Mutating a minibinder against a GAF domain-containing protein

The target was a GAF domain-containing protein from Hypocreales, possibly a single domain of it.

Target sequence: MADSHLNLIIDVAKETNSNSPAADIWRALDTAVSTIFPNQLFTISVYDQATGTTCRLYTTRNDVQPLSARKKVTQSAWSNQVLQDGKQFYGQSIEEIKKSFSEWEFLSTIGCESVLNTPVRNNATGAIVGTLNILGEPHAFDESPVKLAVVLGQLVSGAIEACREDILSMPFEGKMETV

Starting binder sequence: SKKKKSGDGDGGDTEEEIKEKIKETKEDLKLMYKFLESNKNNPETREIVIEMIPELKKQLKELQKKL

Co-folded model of the target and the binder:
């Protein structure tokens, strides 16, 4: 692991250990993600198993992928892999994205033609509580240290849960996409 | 006394700067062990973090040699 990556991970850990406001935790996380995984879009979603939905609680591009936007979770290969089995998904190109994401065509127009999804677990129970979602150009993450996204997710799992009630209670007026 | 260590490969830190870096690195190690404990039921995460600890210990050793 490069020393610069180690320092970025430690900086996220310091923010979470200090009980920093969520915005400061997201800023440290975004710095780590953008450095380790150069990208076109980074989002964080909470997973609400009771309603079978995901809800976006952080986005680097609110103009095109807004906060509080929700997706209905279907019985898909993607949802089984990421939200049930708790395994990362890497779609290298738009052809793989269209199999899983109803908004694939729009994502392509904003430069998002690959995706790395990383499930995040409650540290104590192992239940999946959300995802880190990093999107880029085709093949953006072929040589990336994708396991570091797992660590970054677990560092912020408590912060995701702390934001859960607030983000799930936000109004959402747009069309609900599926995943 | 030990100020003659300026000009090593790390930009010539003073002894007080080296001691502060040692303190910080020890705190970083404690933080990583705390994170391991909070993830005791998550073997994938633990495996990745365990690989980080030797690097921090190496950094601490290198700093301690400069005193």
């Amino acid at each position: 692991m490069a020393d610069s990556h180690l320092n970025l991970i430690i900086d996220v850990a310091k923010e979470t250990n200090s009980n920093s406001p969520a915005a400061d935790i997201w800023r440290a996380l975004d710095t780590a993600v953008s450095t380790i995984f150069p990208n076109q879009l980074f989002t964080i979603s909470v997973y609400d198993q009771a309603t079978g939905t995901t809800c976006r609680l952080y986005t680097t591009r609110n103009d095109v992928q807004p906060l509080s936007a929700r997706k209905k979770v279907t019985q898909s290969a993607w949802s089984n892999q990421v939200l049930q089995d708790g395994k990362q998904f890497y779609g290298q190109s738009i052809e793989e994205i269209k199999k899983s994401f109803s908004e694939w065509e729009f994502l392509s127009t904003i430069g998002c033609e690959s995706v790395l999804n990383t499930p995040v677990r409650n540290n104590a129970t192992g239940a999946i509580v959300g995802t880190l979602n990093i999107l880029g150009e085709p093949h953006a993450f072929d040589e990336s240290p994708v396991k570091l996204a797992v660590v970054l997710g677990q560092l912020v799992s408590g912060a995701i849960e702390a934001c859960r009630e607030d983000i799930l209670s936000m109004p959402f007026e747009g069309k609900m996409e599926t995943v | 006394s030990k100020k003659k260590k300026s000009g090593d490969g790390d930009g010539g830190d003073t002894e007080e700067e080296i001691k502060e870096k040692i303190k910080e690195t020890k705190e970083d190690l404690k933080l990583m062990y705390k994170f391991l404990e909070s993830n005791k039921n998550n073997p994938e995460t633990r495996e990745i973090v365990i690989e980080m600890i030797p690097e921090l210990k190496k950094q601490l050793k290198e700093l301690q040699k400069k005193l």

The structures and outcomes here were all computed, and no binding was measured.

1. The predicted binding outcome for L56D was a large loss against the reference, meaning the best design so far, here the starting binder. L56, on the binder's second helix, had packed against the target's L6 and I10, whereas aspartate only grazed L6. Aspartate is shorter than leucine and charged, so it probably covered less of this hydrophobic patch and was costly to pull out of water. L56 was kept.

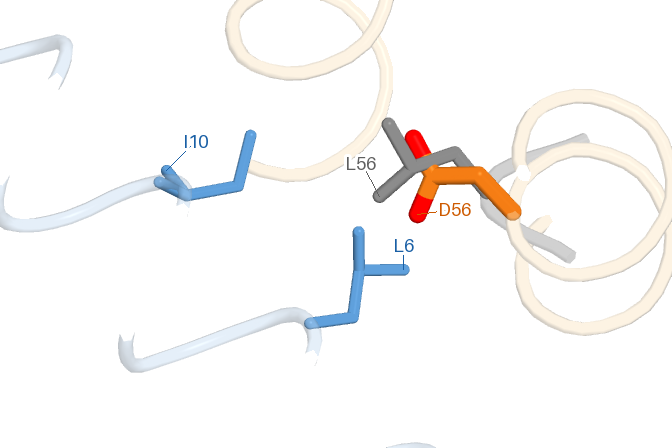
L56D beside the target's L6 and I10, with the old side chain in gray, the new one in orange and target residues in blue. Only one of the repeated predictions is pictured each time, with dashes for its possible hydrogen bonds; the text follows the consensus of the predictions, so the two can differ.

2. D28Y likely made the binder much looser than the reference. D28, on the first helix, had rested on the target's I10 and formed a salt bridge with its K14. Tyrosine gave up that bridge, packed against L6, N7 and I10, and hydrogen-bonded to N7, including its backbone. The whole binder shifted, gaining some loop contacts while its L31 left the target's K14 and N17 and its I48 left V151. The ring's new contacts apparently could not repay the lost charge pair and the disturbed fit, and D28 stayed.

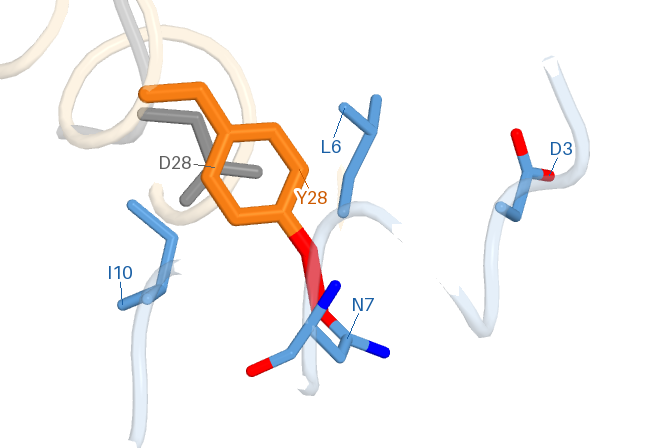
D28Y with the target's D3, L6, N7 and I10, the old binder laid onto the new pose.

3. The K2F/N41K mutations boosted predicted affinity for the target. Position 2, in the binder's N-terminal tail, made no lasting contact as either residue. In the loop between the helices, N41 had only brushed the target's A124, while the longer lysine lay against both A124 and T125. Nearby, the binder's N39 gained packing on the target's N123 and a hydrogen bond to Q154, and its N42 reached R121. A closer fit between the two proteins' loops is a plausible explanation, although neither mutation was tested alone. This mutant became the reference.

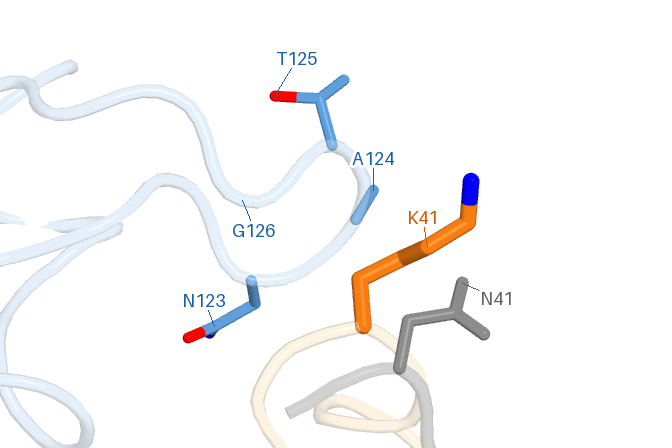
N41K beside the target's N123, A124, T125 and G126.

4. For V49F/L56G, the computed outcome against the new reference was a large loss. On the second helix, phenylalanine kept V49's contact with the target's V151 and added L155, but glycine lost L56's hold on L6 and I10. The binder's F35 and N39 also let go of the target's Q154, despite some new packing elsewhere. Glycine has no side chain and tends to destabilize helices, so the result agreed with L56D in suggesting a need for hydrophobic bulk at 56. The separate effect of V49F remained unknown, and both mutations were dropped.

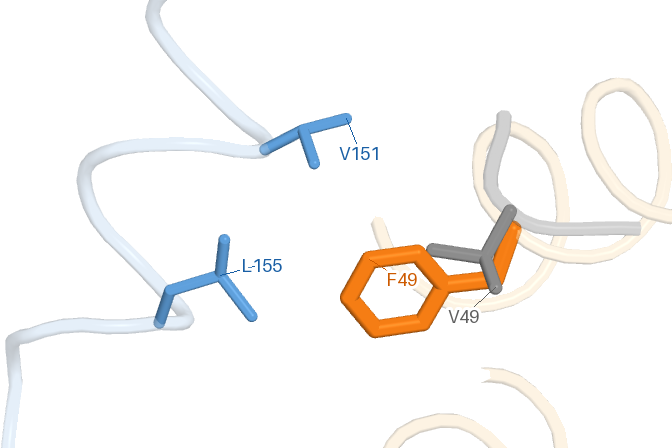
V49F beside the target's V151 and L155.

5. L31N/F35Q was expected to make the binder far looser than the reference. Both positions lay on the first helix, where L31 had packed against the target's A13, K14 and N17, and F35 against Q154 and L155. The mutant could not be placed reliably on the target, leaving no new contacts to interpret. Exchanging two hydrophobic side chains for polar amides probably removed much of the drive to bury this face of the helix, though their shares could not be separated. Neither mutation was kept.

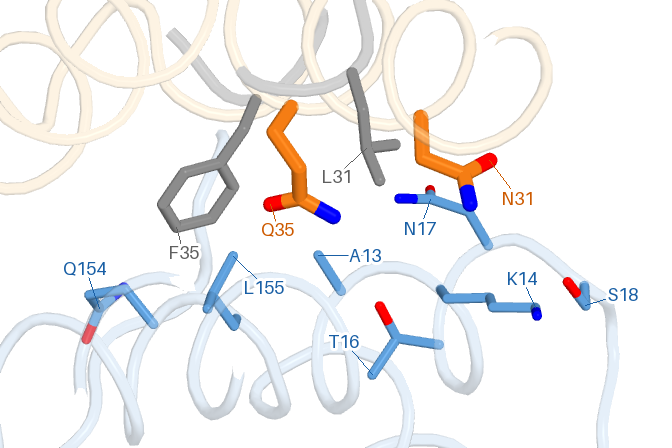
L31N/F35Q with the target's A13, K14, T16, N17, S18, Q154 and L155.

6. The L31Y/N42Q mutations severely compromised predicted affinity. In the reference, L31 sat against the target's A13, K14 and N17, while the loop residue N42 touched R121 and hydrogen-bonded to the backbone of N122. Again the binder's position was too uncertain to read. Tyrosine may have been too large for the leucine's site, or the longer glutamine may have misplaced the hydrogen bond. Both mutants that replaced L31 carried a second change, so the case for leucine was only suggestive. The reference was unchanged.

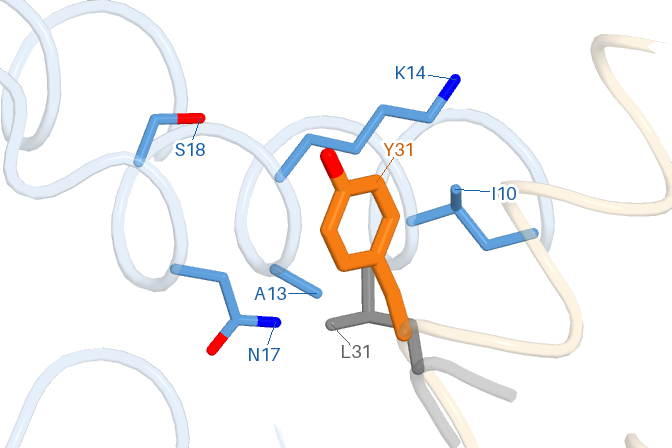
L31Y with the target's I10, A13, K14, N17 and S18.

7. The modelled outcome for K34V/E44D was a large loss relative to the reference. K34, on the first helix, had hydrogen-bonded to the target's N17, and E44, on the second, had leaned on V150. Neither replacement held a contact. The binder's N42 also lost its hydrogen bond, and its I48 and V49 slipped off the target's V150 and V151, respectively. Valine cannot hydrogen-bond through its side chain, and aspartate is one carbon shorter than glutamate, so either loss of reach could have mattered. The pair was discarded.

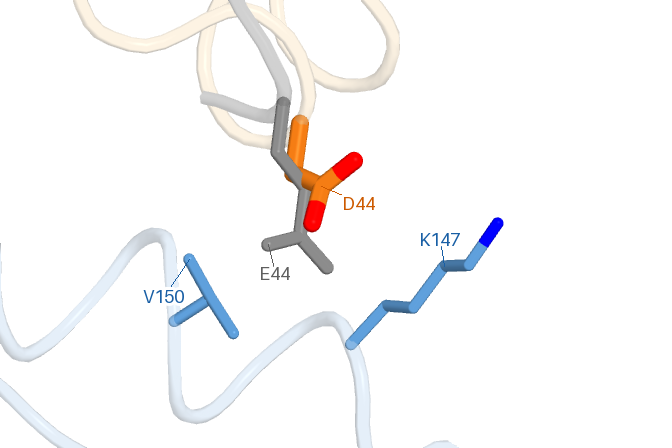
E44D near the target's K147 and V150.

8. T45V likely left the binder neither tighter nor looser than the reference. T45, early in the second helix, had packed on the target's Q154. Valine, which has nearly the same shape with a methyl in place of the hydroxyl, kept that contact and added V150. The binder's M32 also reached the target's I10, but its N39 and K41 lost their packing on the target's N123 to T125 loop. These changes may have cancelled, and T45 was retained.

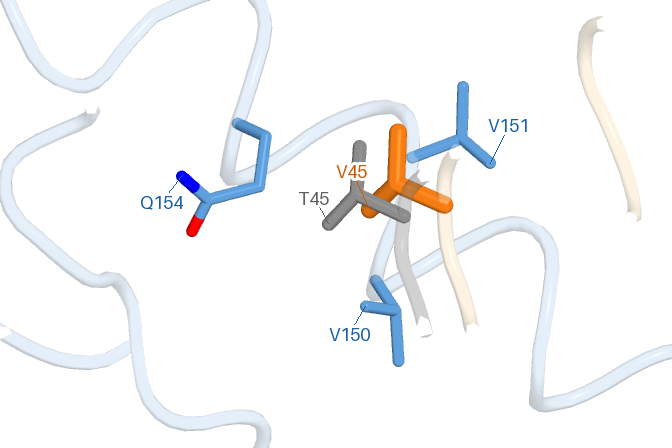
T45V with the target's V150, V151 and Q154.

9. The T45L mutation compromised affinity in the prediction. Where threonine had touched only the target's Q154, leucine packed on V150, V151 and Q154. However, the binder's K41 came away from the target's A124 and T125, and its N42 from R121. Since valine had been tolerated, size seemed a likelier problem than hydrophobicity: a longer side chain may have propped the neighboring loop away from the target. More contacts at the mutated position had not made a better design, and T45 stayed.

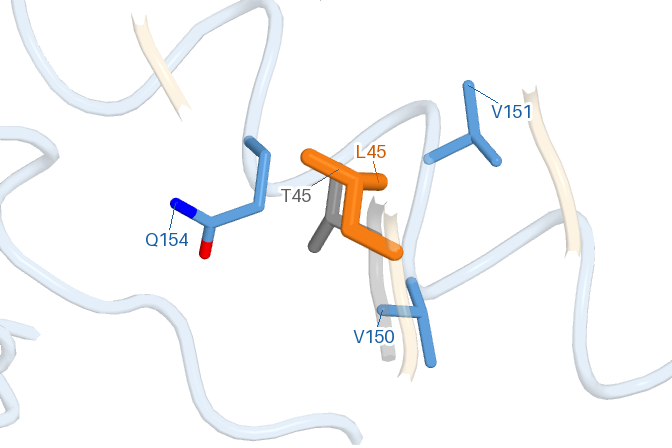
T45L with the target's V150, V151 and Q154.

10. The predicted binding outcome for E55L, compared with the reference, was a wash. E55, on the second helix, had packed on the target's L6 while lying near the like-charged D3. Leucine kept the packing and removed that possible repulsion, but the binder's I48 and V49 lost contact with the target's V150 and V151, respectively. Either the repulsion was weak, as it often is where water screens charges, or its relief was offset. The mutation was not carried forward.

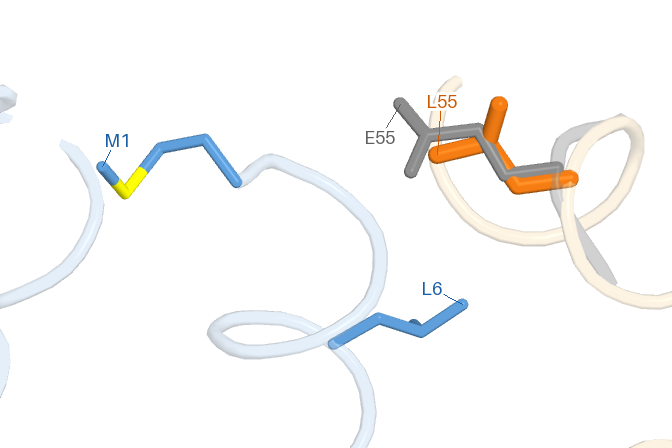
E55L beside the target's M1 and L6.

11. N42F likely made the binder tighter than the reference. The loop asparagine had touched the target's R121 and hydrogen-bonded to the backbone of N122. Phenylalanine gave up that bond but packed against R121, N123, G126 and Q154, spanning the target's loop and its adjacent helix. The binder's T45 moved from the target's Q154 onto V150 and V151, and its M32 met I10, while its N39 and E44 each lost a packing contact. A flat ring can lie against backbone and the carbon-rich parts of polar side chains, which probably explains why it suited this polar-looking site. This mutant became the reference, now carrying K2F/N41K/N42F.

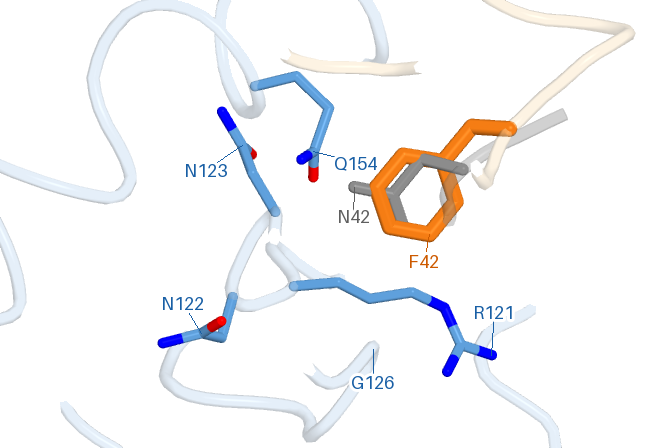
N42F among the target's R121, N122, N123, G126 and Q154.

12. The E20A mutation left predicted affinity essentially intact. Position 20 lay on the first helix and had no persistent contact with the target as glutamate or alanine. One turn along, the binder's E24 formed a salt bridge with the target's K14, but this brought no clear benefit. Alanine suits a helix and had no interface contact to replace, which may explain the tolerance. E20 was kept.

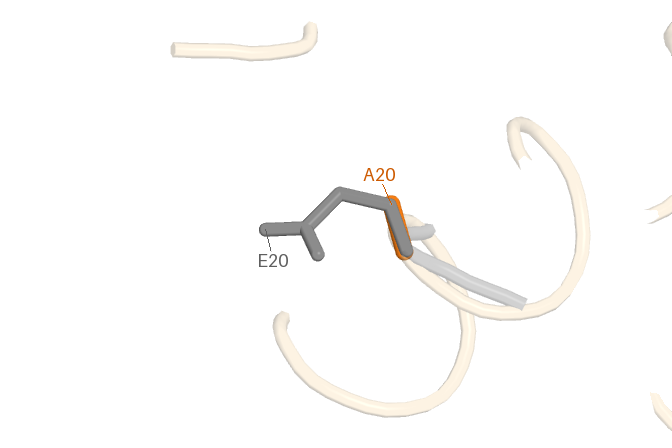
E20A, with no target residue close enough to be drawn.

13. For S6T, the computed comparison with the reference came out about even. This position in the binder's tail made no sustained contact with the target before or after. An extra methyl group away from the interface presumably had little to act on, and the binder kept its serine.

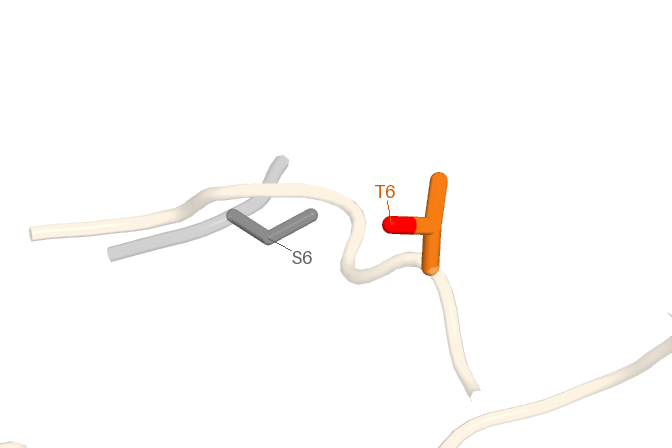
S6T, with the old binder laid onto the new pose and no target residue near enough to draw.

14. S38P/K66R was predicted to give a much looser binder than the reference. S38, at the end of the first helix, had made a backbone hydrogen bond to the target's N123, whereas proline only packed against that residue. Position 66, near the binder's C-terminus, stayed clear of the target in both designs. The binder's F35 moved from the target's V151 and Q154 toward A13 and T16, and its K41 left A124. Proline restricts the backbone and lacks an amide hydrogen, so distortion of the helix end is a reasonable suspicion, although K66R was not tested separately. Neither was adopted.

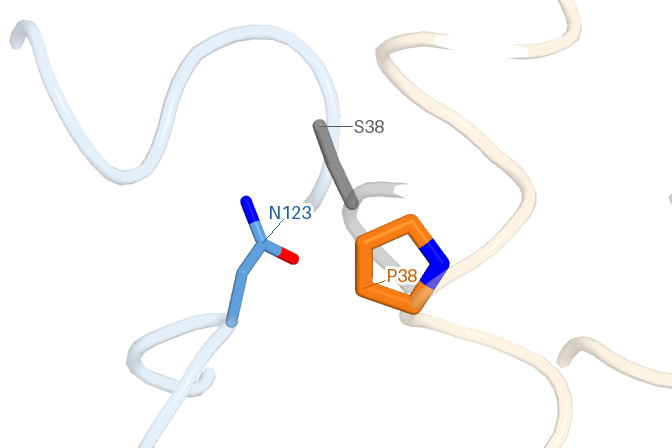
S38P beside the target's N123.

15. The I48V mutation spared modelled affinity for the target. On the second helix, isoleucine had packed against the target's K147 and V151, and valine reached both as well. Both side chains are branched and hydrophobic, and the extra carbon apparently added little. The reference kept I48.

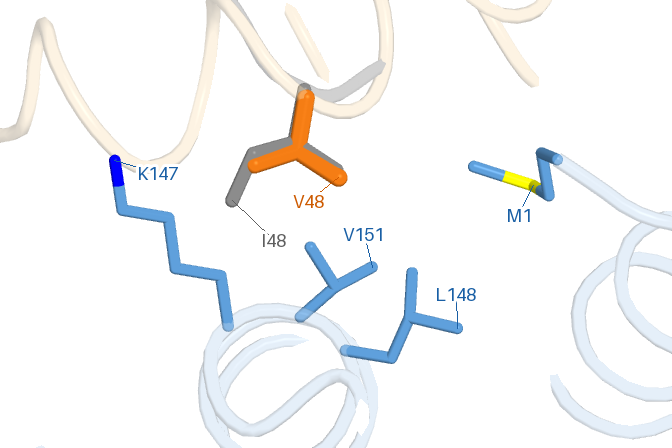
I48V with the target's M1, K147, L148 and V151.

The best design overall was the reference from mutant 11, K2F/N41K/N42F. It was predicted to bind better than the starting binder, and its interface was modelled with confidence.

Final binder sequence: SFKKKSGDGDGGDTEEEIKEKIKETKEDLKLMYKFLESNKKFPETREIVIEMIPELKKQLKELQKKL

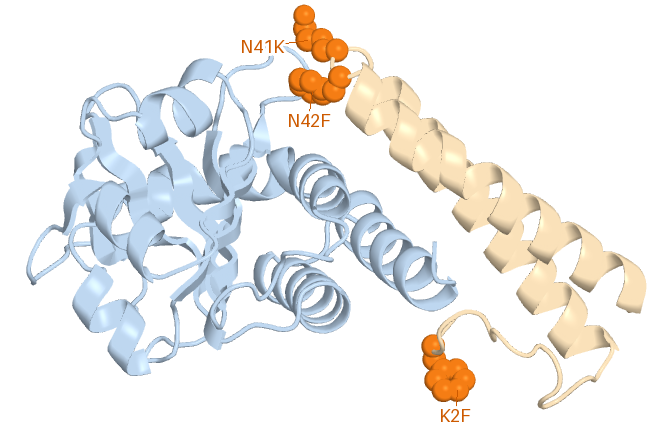
The final complex, with the target in pale blue, the binder in pale orange and the side chains that differ from the start as orange spheres.

The predictions favored a binder that covered the target's helices with hydrophobic side chains. The binder's L56, M52 and M32 covered the patch around the target's L6, I9 and I10, its L31 sat on A13, K14 and N17, and its F35, I48 and V49 gathered around V151. The clearest evidence was for leucine at 56; M32 and M52 were never varied. Position 45 suited a small, branched residue, and valine could stand in at 48. Alongside this packing, the favored design kept long or charged polar partners, with D28 paired to the target's K14 and K34 reaching its N17.

The predicted gains came with changes in the binder's loop, facing the target's R121 to G126: an aromatic ring at 42 and, less certainly, lysine at 41. The predictions argued against aspartate at 56, tyrosine at 28 and leucine at 45. From paired mutations only, they also cautioned against glycine at 56, polar replacements at 31 and 35, shorter side chains at 34 and 44, and proline at 38. Extra contacts at one position were a poor guide when they came at the expense of the surrounding fit.